# Swapping antibody side chains against a DUF2283 protein

Our target is a DUF2283 domain-containing protein from Actinomycetes.

Its sequence: MQISYDAPADAAYIRLGGPLTPGQASQQLHSIQTPGGRGEITLDFDDAGHLLGVEVLSASAVLSPEVLAAATALD

Our starting antibody Fv, numbered sequentially along each chain: VH: QVQLVQSGAEVKKPGASVKVSCKAFGYKLSDRDTHWVRQAPGQGLEWVGWIRNSFGIVNYAQKFQGRVTMTRDTSISTAYMELSRLRSDDTAVYYCARRISPGGLEIIWGQGTMVTVSS VL: DIQMTQSPSSVSASVGDRVTIACRASESVIHYVNWYQQRPGKAPQLLIYAASNLASGVPSRFSGSGSGTDFTLTINSLQPEDFATYYCQQSLLVPWTFGGGTKLEIK

A model of the two together, with the target as the first chain:
Amino acid sequence: MQISYDAPADAAYIRLGGPLTPGQASQQLHSIQTPGGRGEITLDFDDAGHLLGVEVLSASAVLSPEVLAAATALD
Amino acid sequence: QVQLVQSGAEVKKPGASVKVSCKAFGYKLSDRDTHWVRQAPGQGLEWVGWIRNSFGIVNYAQKFQGRVTMTRDTSISTAYMELSRLRSDDTAVYYCARRISPGGLEIIWGQGTMVTVSS
Amino acid sequence: DIQMTQSPSSVSASVGDRVTIACRASESVIHYVNWYQQRPGKAPQLLIYAASNLASGVPSRFSGSGSGTDFTLTINSLQPEDFATYYCQQSLLVPWTFGGGTKLEIK
């Protein structure tokens, strides 16, 4: 598992496997509100319905500072 | 008010490419997903694909695989759709659409870009 | 992909009438259905999101209902500006899929 963080967008991505290829994330459940409406979660699935990763929006409000500090920064 | 402004109409010949832009104005949208939807004259709405900006994740409708590329430039809040090897049945209005807030399901649309493919 | 089947394909009605448009999803979309109004030559405009929530600036004569697979847009007391084409759309899964449209015409 790897966590990436895009600070300008305040978005984090939790990957369960290797890097996603184009078209691999073919199904999504999106717009899942976190408690208090502080952020949003999207679940990415492949064609077979296997969970590939989790996107966290407003990540600084949803993930602890400790989790974000451990994440790999994006350029 | 938030708005999406698209580039102007294009007339192309079969075999050419077109690149449509979609710029956000009004206030900062989170730079997350941009969807592209087209509408042929007199027809319904057809999803072309989407880009999740920050993580390089794209998904294109099967019929456009290999012909469409979606990109964005977050520094100017602009998304792009490029469609190559155009043919006459690609003539349509191309719209961009985006969700406007965290946790929000409300969607806004650009004004549309007419792309006409004719010899 | 989730298919969205919209009915009727057209409706003739008069100003002041109540009109109901139906949309059925091929599998449950929970409540993730949007409704759009499109006038000729214009972009689709969001009316209803998440089955029943009015979008900003939309008059209260528009309402949406439903969950699971069956959804309804209702327009109470039609106005002259309401004669347009209406689309449903599911937003639960990508690819987004749209109903075939309902053209609302003046009788």

Every structure and every change in binding we discuss is computed, not measured.

## 1. VH D31I and R52Y

We begin with VH D31I and R52Y, which together are predicted to weaken binding. VH D31 only grazes target A9, but VH R52 forms salt bridges with target D44 and E55. Neither new side chain can be placed reliably. Tyrosine has no positive charge to offer those acids, however, which is a plausible cost.

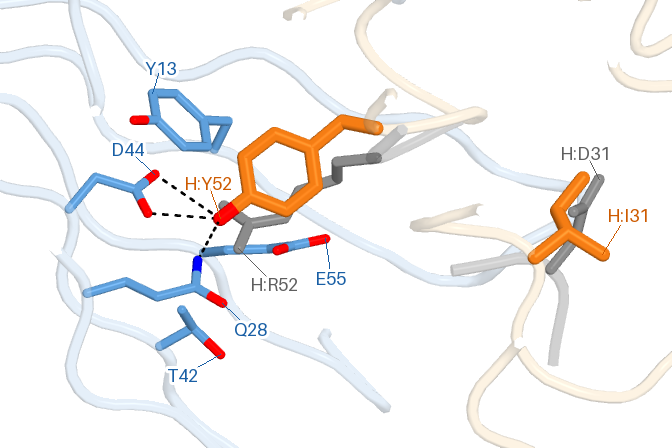
VH R52Y and D31I, with old side chains in gray, new ones in orange, and target Y13, Q28, T42, D44 and E55 in blue. In every panel, a dashed line is a polar contact in that particular model; the discussion ignores those that don't recur across predictions.

## 2. VH R32Y and S54D

Next, VH R32Y with S54D is predicted to bind far worse than the start. VH R32 pairs with target E40 and rests against target L57, while VH S54 hydrogen-bonds to target D6. The new geometry is uncertain, but we may be paying both for a lost salt bridge and for putting one acid beside another.

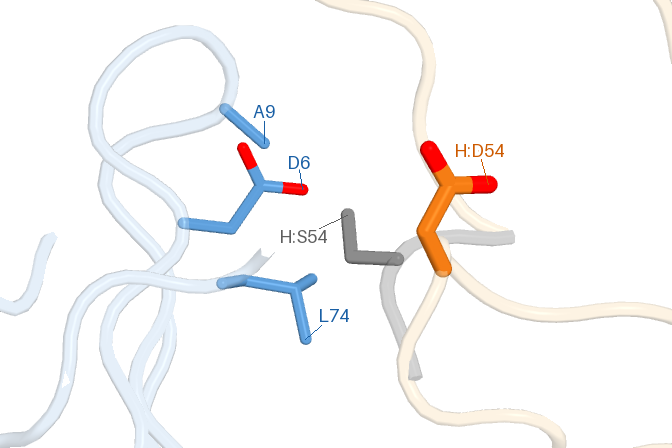
VH S54D with target D6, A9 and L74.

## 3. VH R52A and F55V

The calculation strongly disfavors VH R52A with F55V. Again we remove the charge at VH 52, and now also a ring that nestles among target S4, D6, A11, A12, Y13 and L74. We have no dependable structure, but such small replacements probably cannot fill the space.

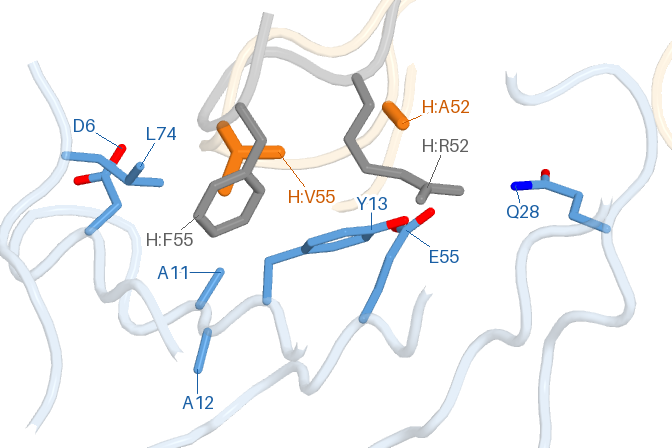
VH F55V and R52A with target D6, A11, A12, Y13, Q28, E55 and L74.

## 4. VH R32W and VL L93V

Combining VH R32W with VL L93V is predicted to destabilize the complex. VL L93 merely brushes target Q27, so suspicion falls on losing the salt bridge from VH R32 to target E40. Where the new residues sit is unclear.

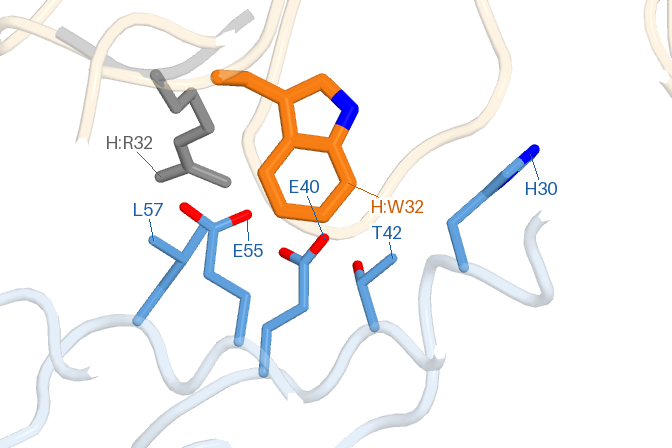
VH R32W with target H30, E40, T42, E55 and L57.

## 5. VH R99S and VL S91Y

With VH R99S and VL S91Y, the design is predicted to bind worse. VH R99, in CDR-H3, leans on target H30 and pairs with target E40, and VL S91 makes a backbone hydrogen bond to that same histidine. The new arrangement is unresolved, so either lost charge or added bulk could be responsible. The start remains the current lead.

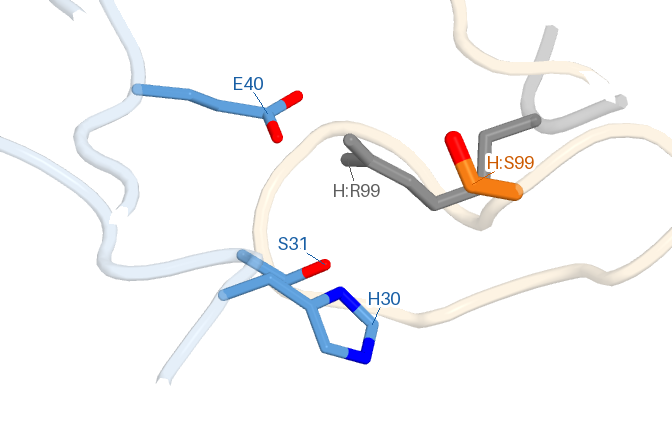
VH R99S with target H30, S31 and E40.

## 6. VH D31G and S54V

Now take VH D31G and S54V, a pair predicted to strengthen binding. In CDR-H2, valine trades serine's hydrogen bond to target D6 for packing against target D6, A9 and A11. Those alanines plausibly suit a small nonpolar neighbor. Glycine makes no lasting contact, though removing an acid may help against this acidic target.

Elsewhere, VH W50 and N59 pick up target H30 and S26 respectively, while some CDR-H2 packing is lost. We carry both swaps forward.

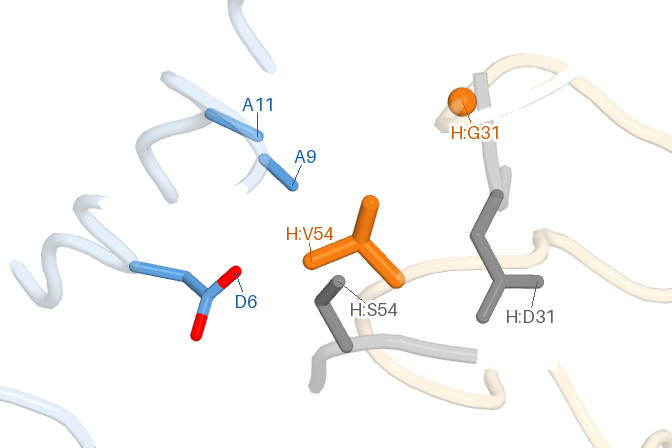
VH S54V and D31G with target D6, A9 and A11.

## 7. VH S30T and V54T, VL Y32R

Adding VH S30T, VH V54T and VL Y32R is predicted to stabilize the complex further. The threonines keep much the same contacts as their predecessors. The clearer change is in CDR-L1, where tyrosine had no stable partner and arginine hydrogen-bonds to the backbone of target H30 and S31. Its long reach and donor groups may explain the gain, though this step doesn't isolate it. VH G104 also gains a backbone hydrogen bond to target S31. All three swaps join the current lead.

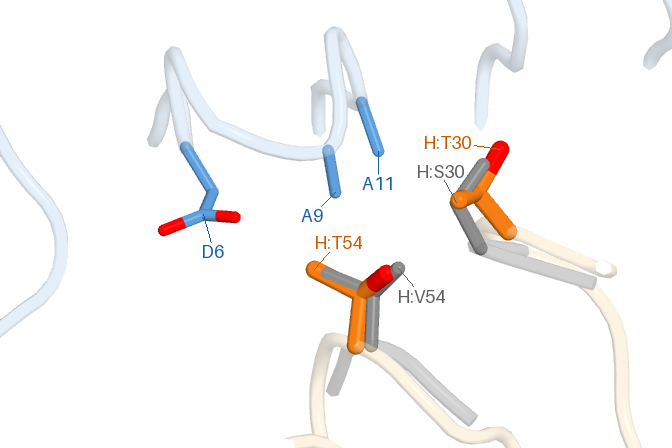
VH V54T and S30T with target D6, A9 and A11.

## 8. VH G31W and T54Y

VH G31W with T54Y is predicted to weaken binding greatly. Tryptophan finds no lasting partner, yet tyrosine hydrogen-bonds to target S4 and spreads over the patch that VH F55 uses. Meanwhile, hydrogen bonds to target Q28 and S26 disappear, and VH D33 comes close to the like-charged target E40. Perhaps accommodating the rings disturbs the wider fit, so we keep the current lead.

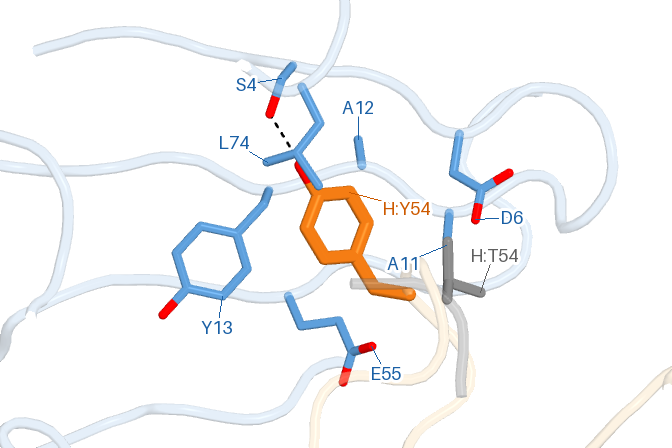
VH T54Y with target S4, D6, A11, A12, Y13, E55 and L74.

## 9. VH G103S and VL I30N

The calculation favors VH G103S with VL I30N. Glycine only skimmed target S31, Q33 and E40, whereas serine makes a backbone hydrogen bond to target S31, possibly by steadying CDR-H3. VL position 30 has no persistent contact before or after, so contacts can't tell us its share. VH T54 loses its packing against target A9, but both swaps go forward.

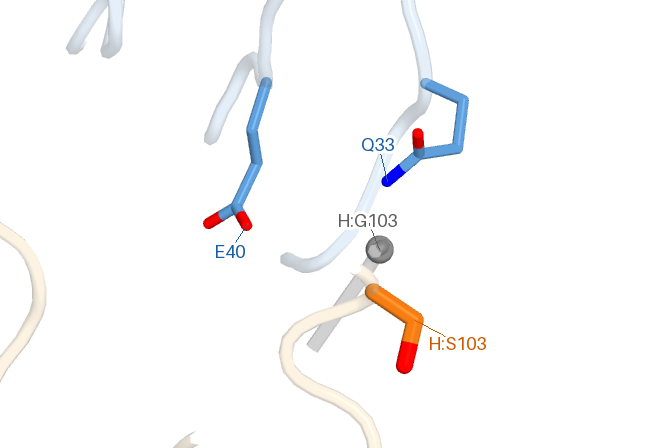
VH G103S with target Q33 and E40.

## 10. VH I100P and I107T

Staying in CDR-H3, VH I100P with I107T is predicted to bind far worse than the current lead. Neither isoleucine holds the target, and afterward the proline just brushes target S31. The contacts don't explain this result. Proline's restricted backbone, or lost packing within the antibody, might.

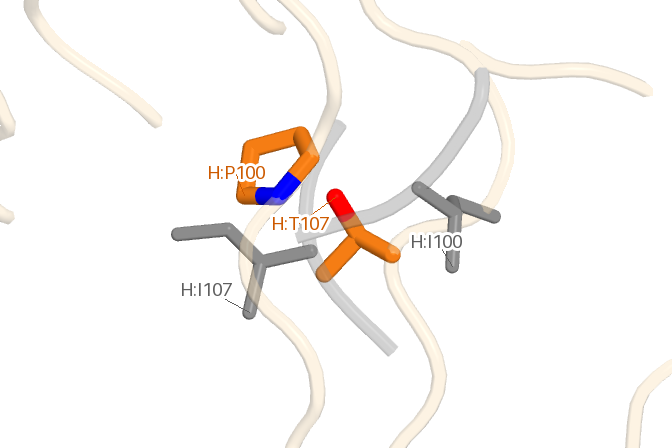
VH I100P and I107T, with the old binder overlaid on the new pose and no target residue near enough to draw.

## 11. VH T30D and R99Q

VH T30D and R99Q are predicted to destabilize the complex severely. Aspartate gives up threonine's contact with target A9. Glutamine still lies against target H30 and even hydrogen-bonds to it, but arginine's links to target S31 and E40 are gone, as is the bond from VL W96 to target H30. A neutral amide seems a poor substitute for charge here.

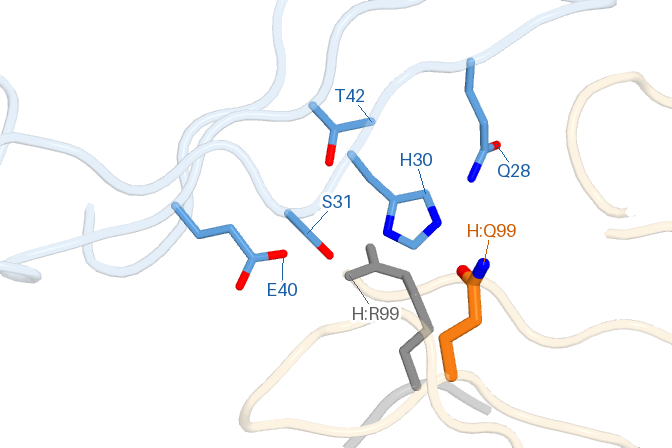
VH R99Q with target Q28, H30, S31, E40 and T42.

## 12. VH I100P and G104S, VL H31N

This step combines VH I100P, VH G104S and VL H31N, and is strongly disfavored by the calculation. VH 100 and VL 31 have no settled target contact either way. At VH 104, glycine's backbone hydrogen bond to target S31 gives way to a glancing touch on target Q33, and VL R32 loses its bond to target H30. A reshaped CDR-H3 could account for both losses.

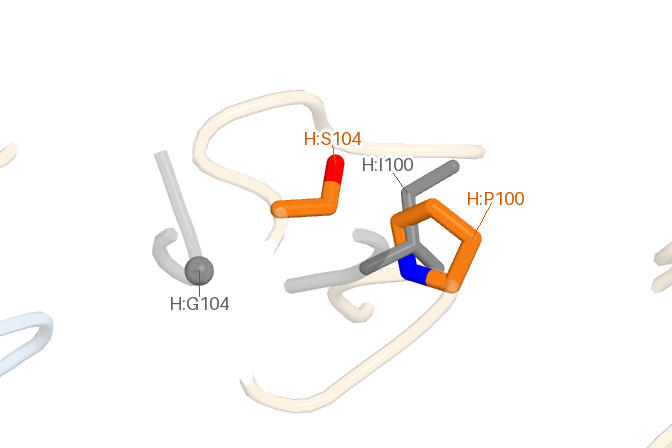
VH G104S and I100P, with the old binder overlaid on the new pose and no target residue near enough to draw.

## 13. VH T54Y and N59W, VL V94R

With VH T54Y, VH N59W and VL V94R, predicted binding is much weaker. In the current lead, VH T54 meets target D6, VH N59 lies along target G23, A25 and S26, and VL V94 bonds backbone to backbone with target Q28. Each replacement is larger, so crowding is plausible, though none can be positioned with confidence.

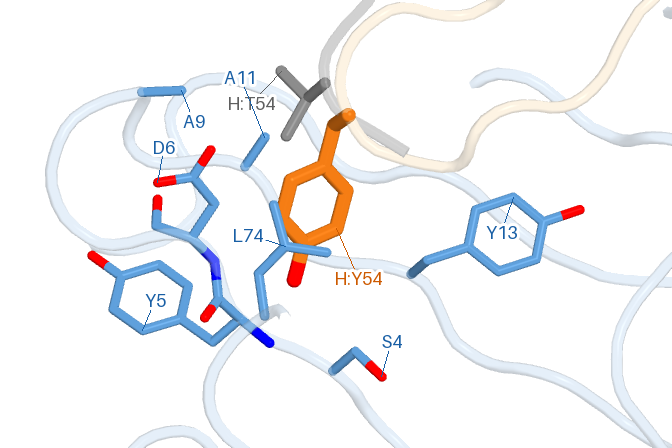
VH T54Y with target S4, Y5, D6, A9, A11, Y13 and L74.

## 14. VH T54V and I100P

VH T54V with I100P is predicted to bind much worse. Valine keeps threonine's contact with target D6, and it belonged to a favored pair in step 6, so proline is the likelier problem. It gains contacts with target H30 and S31, but VH R99 and G104 lose their hydrogen bonds to that serine, suggesting a costly loop rearrangement.

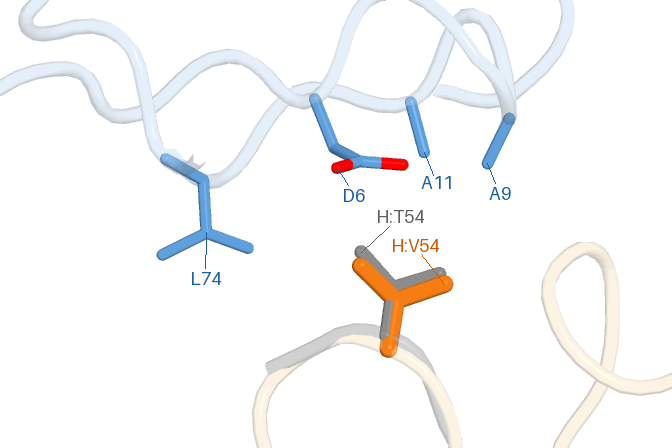
VH T54V with target D6, A9, A11 and L74.

## 15. VH R99Q and I100P

Pairing VH R99Q with I100P is predicted to weaken binding sharply. Both new residues touch target H30, and proline makes a backbone hydrogen bond to target S31. But VH 99 loses its salt bridge to target E40, and VH 99, VH G104 and VL R32 all lose bonds to target S31. The new contacts apparently cannot compensate.

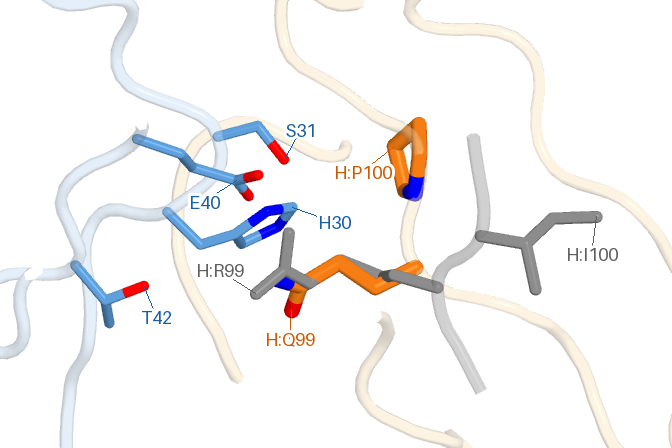
VH R99Q and I100P with target H30, S31, E40 and T42.

## 16. VH T54V and R99Q

The calculation heavily disfavors VH T54V with R99Q. Valine extends its packing beyond target D6 to A9 and A11, and glutamine keeps a hydrogen bond to target S31. Yet VH 99 no longer rests against target H30 or pairs with target E40. That lost charge is common to every replacement of this arginine, making it the likeliest cause. The current lead stands.

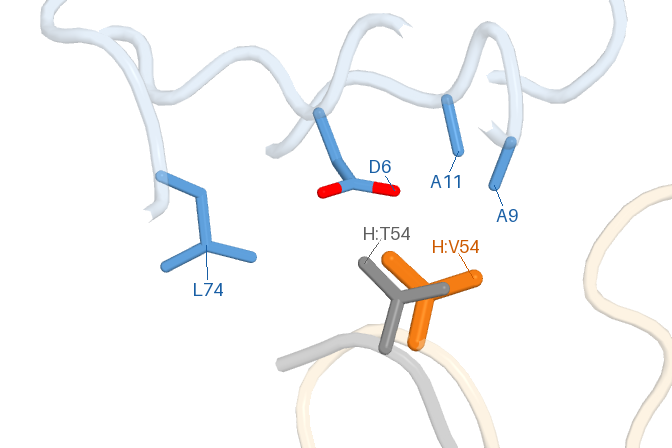
VH T54V with target D6, A9, A11 and L74.

## What this target wants

Our best design comes from step 9 and carries VH S30T, D31G, S54T and G103S with VL I30N and Y32R. It is predicted to bind far better than the start, with moderate confidence in the modelled interface.

Its sequence: VH: QVQLVQSGAEVKKPGASVKVSCKAFGYKLTGRDTHWVRQAPGQGLEWVGWIRNTFGIVNYAQKFQGRVTMTRDTSISTAYMELSRLRSDDTAVYYCARRISPSGLEIIWGQGTMVTVSS VL: DIQMTQSPSSVSASVGDRVTIACRASESVNHRVNWYQQRPGKAPQLLIYAASNLASGVPSRFSGSGSGTDFTLTINSLQPEDFATYYCQQSLLVPWTFGGGTKLEIK

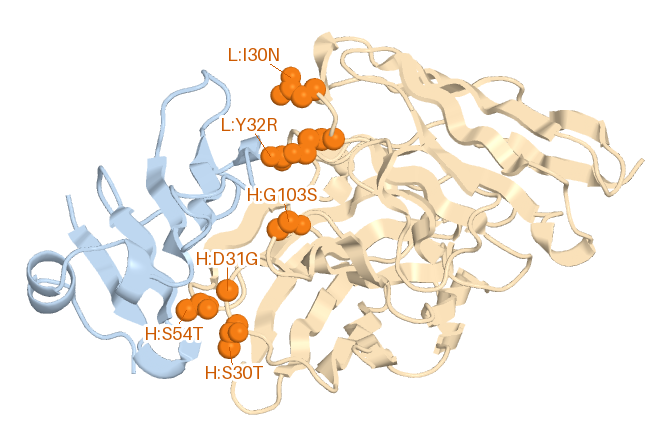
The whole final complex, with the target pale blue, the binder pale orange and side chains that differ from the start as orange spheres.

So what do we take away, remembering that no swap was tried alone? The predictions favor arginines facing the target's acids: VH R32 and R99 at target E40, and VH R52 at target D44 and E55. They favor keeping the aromatic VH F55 against target A11, A12, Y13 and L74, with a compact threonine or valine beside it at VH 54.

They also favor hydrogen bonds along target Q28 to S31, supplied by the side chains of VL R32 and W96 and the backbones of VH S103, VH G104, VL S91 and VL V94.

The disfavored designs suggest what to avoid: neutralizing those VH arginines, shrinking VH F55, placing an acid or a large ring at VH 54, and putting proline at VH 100.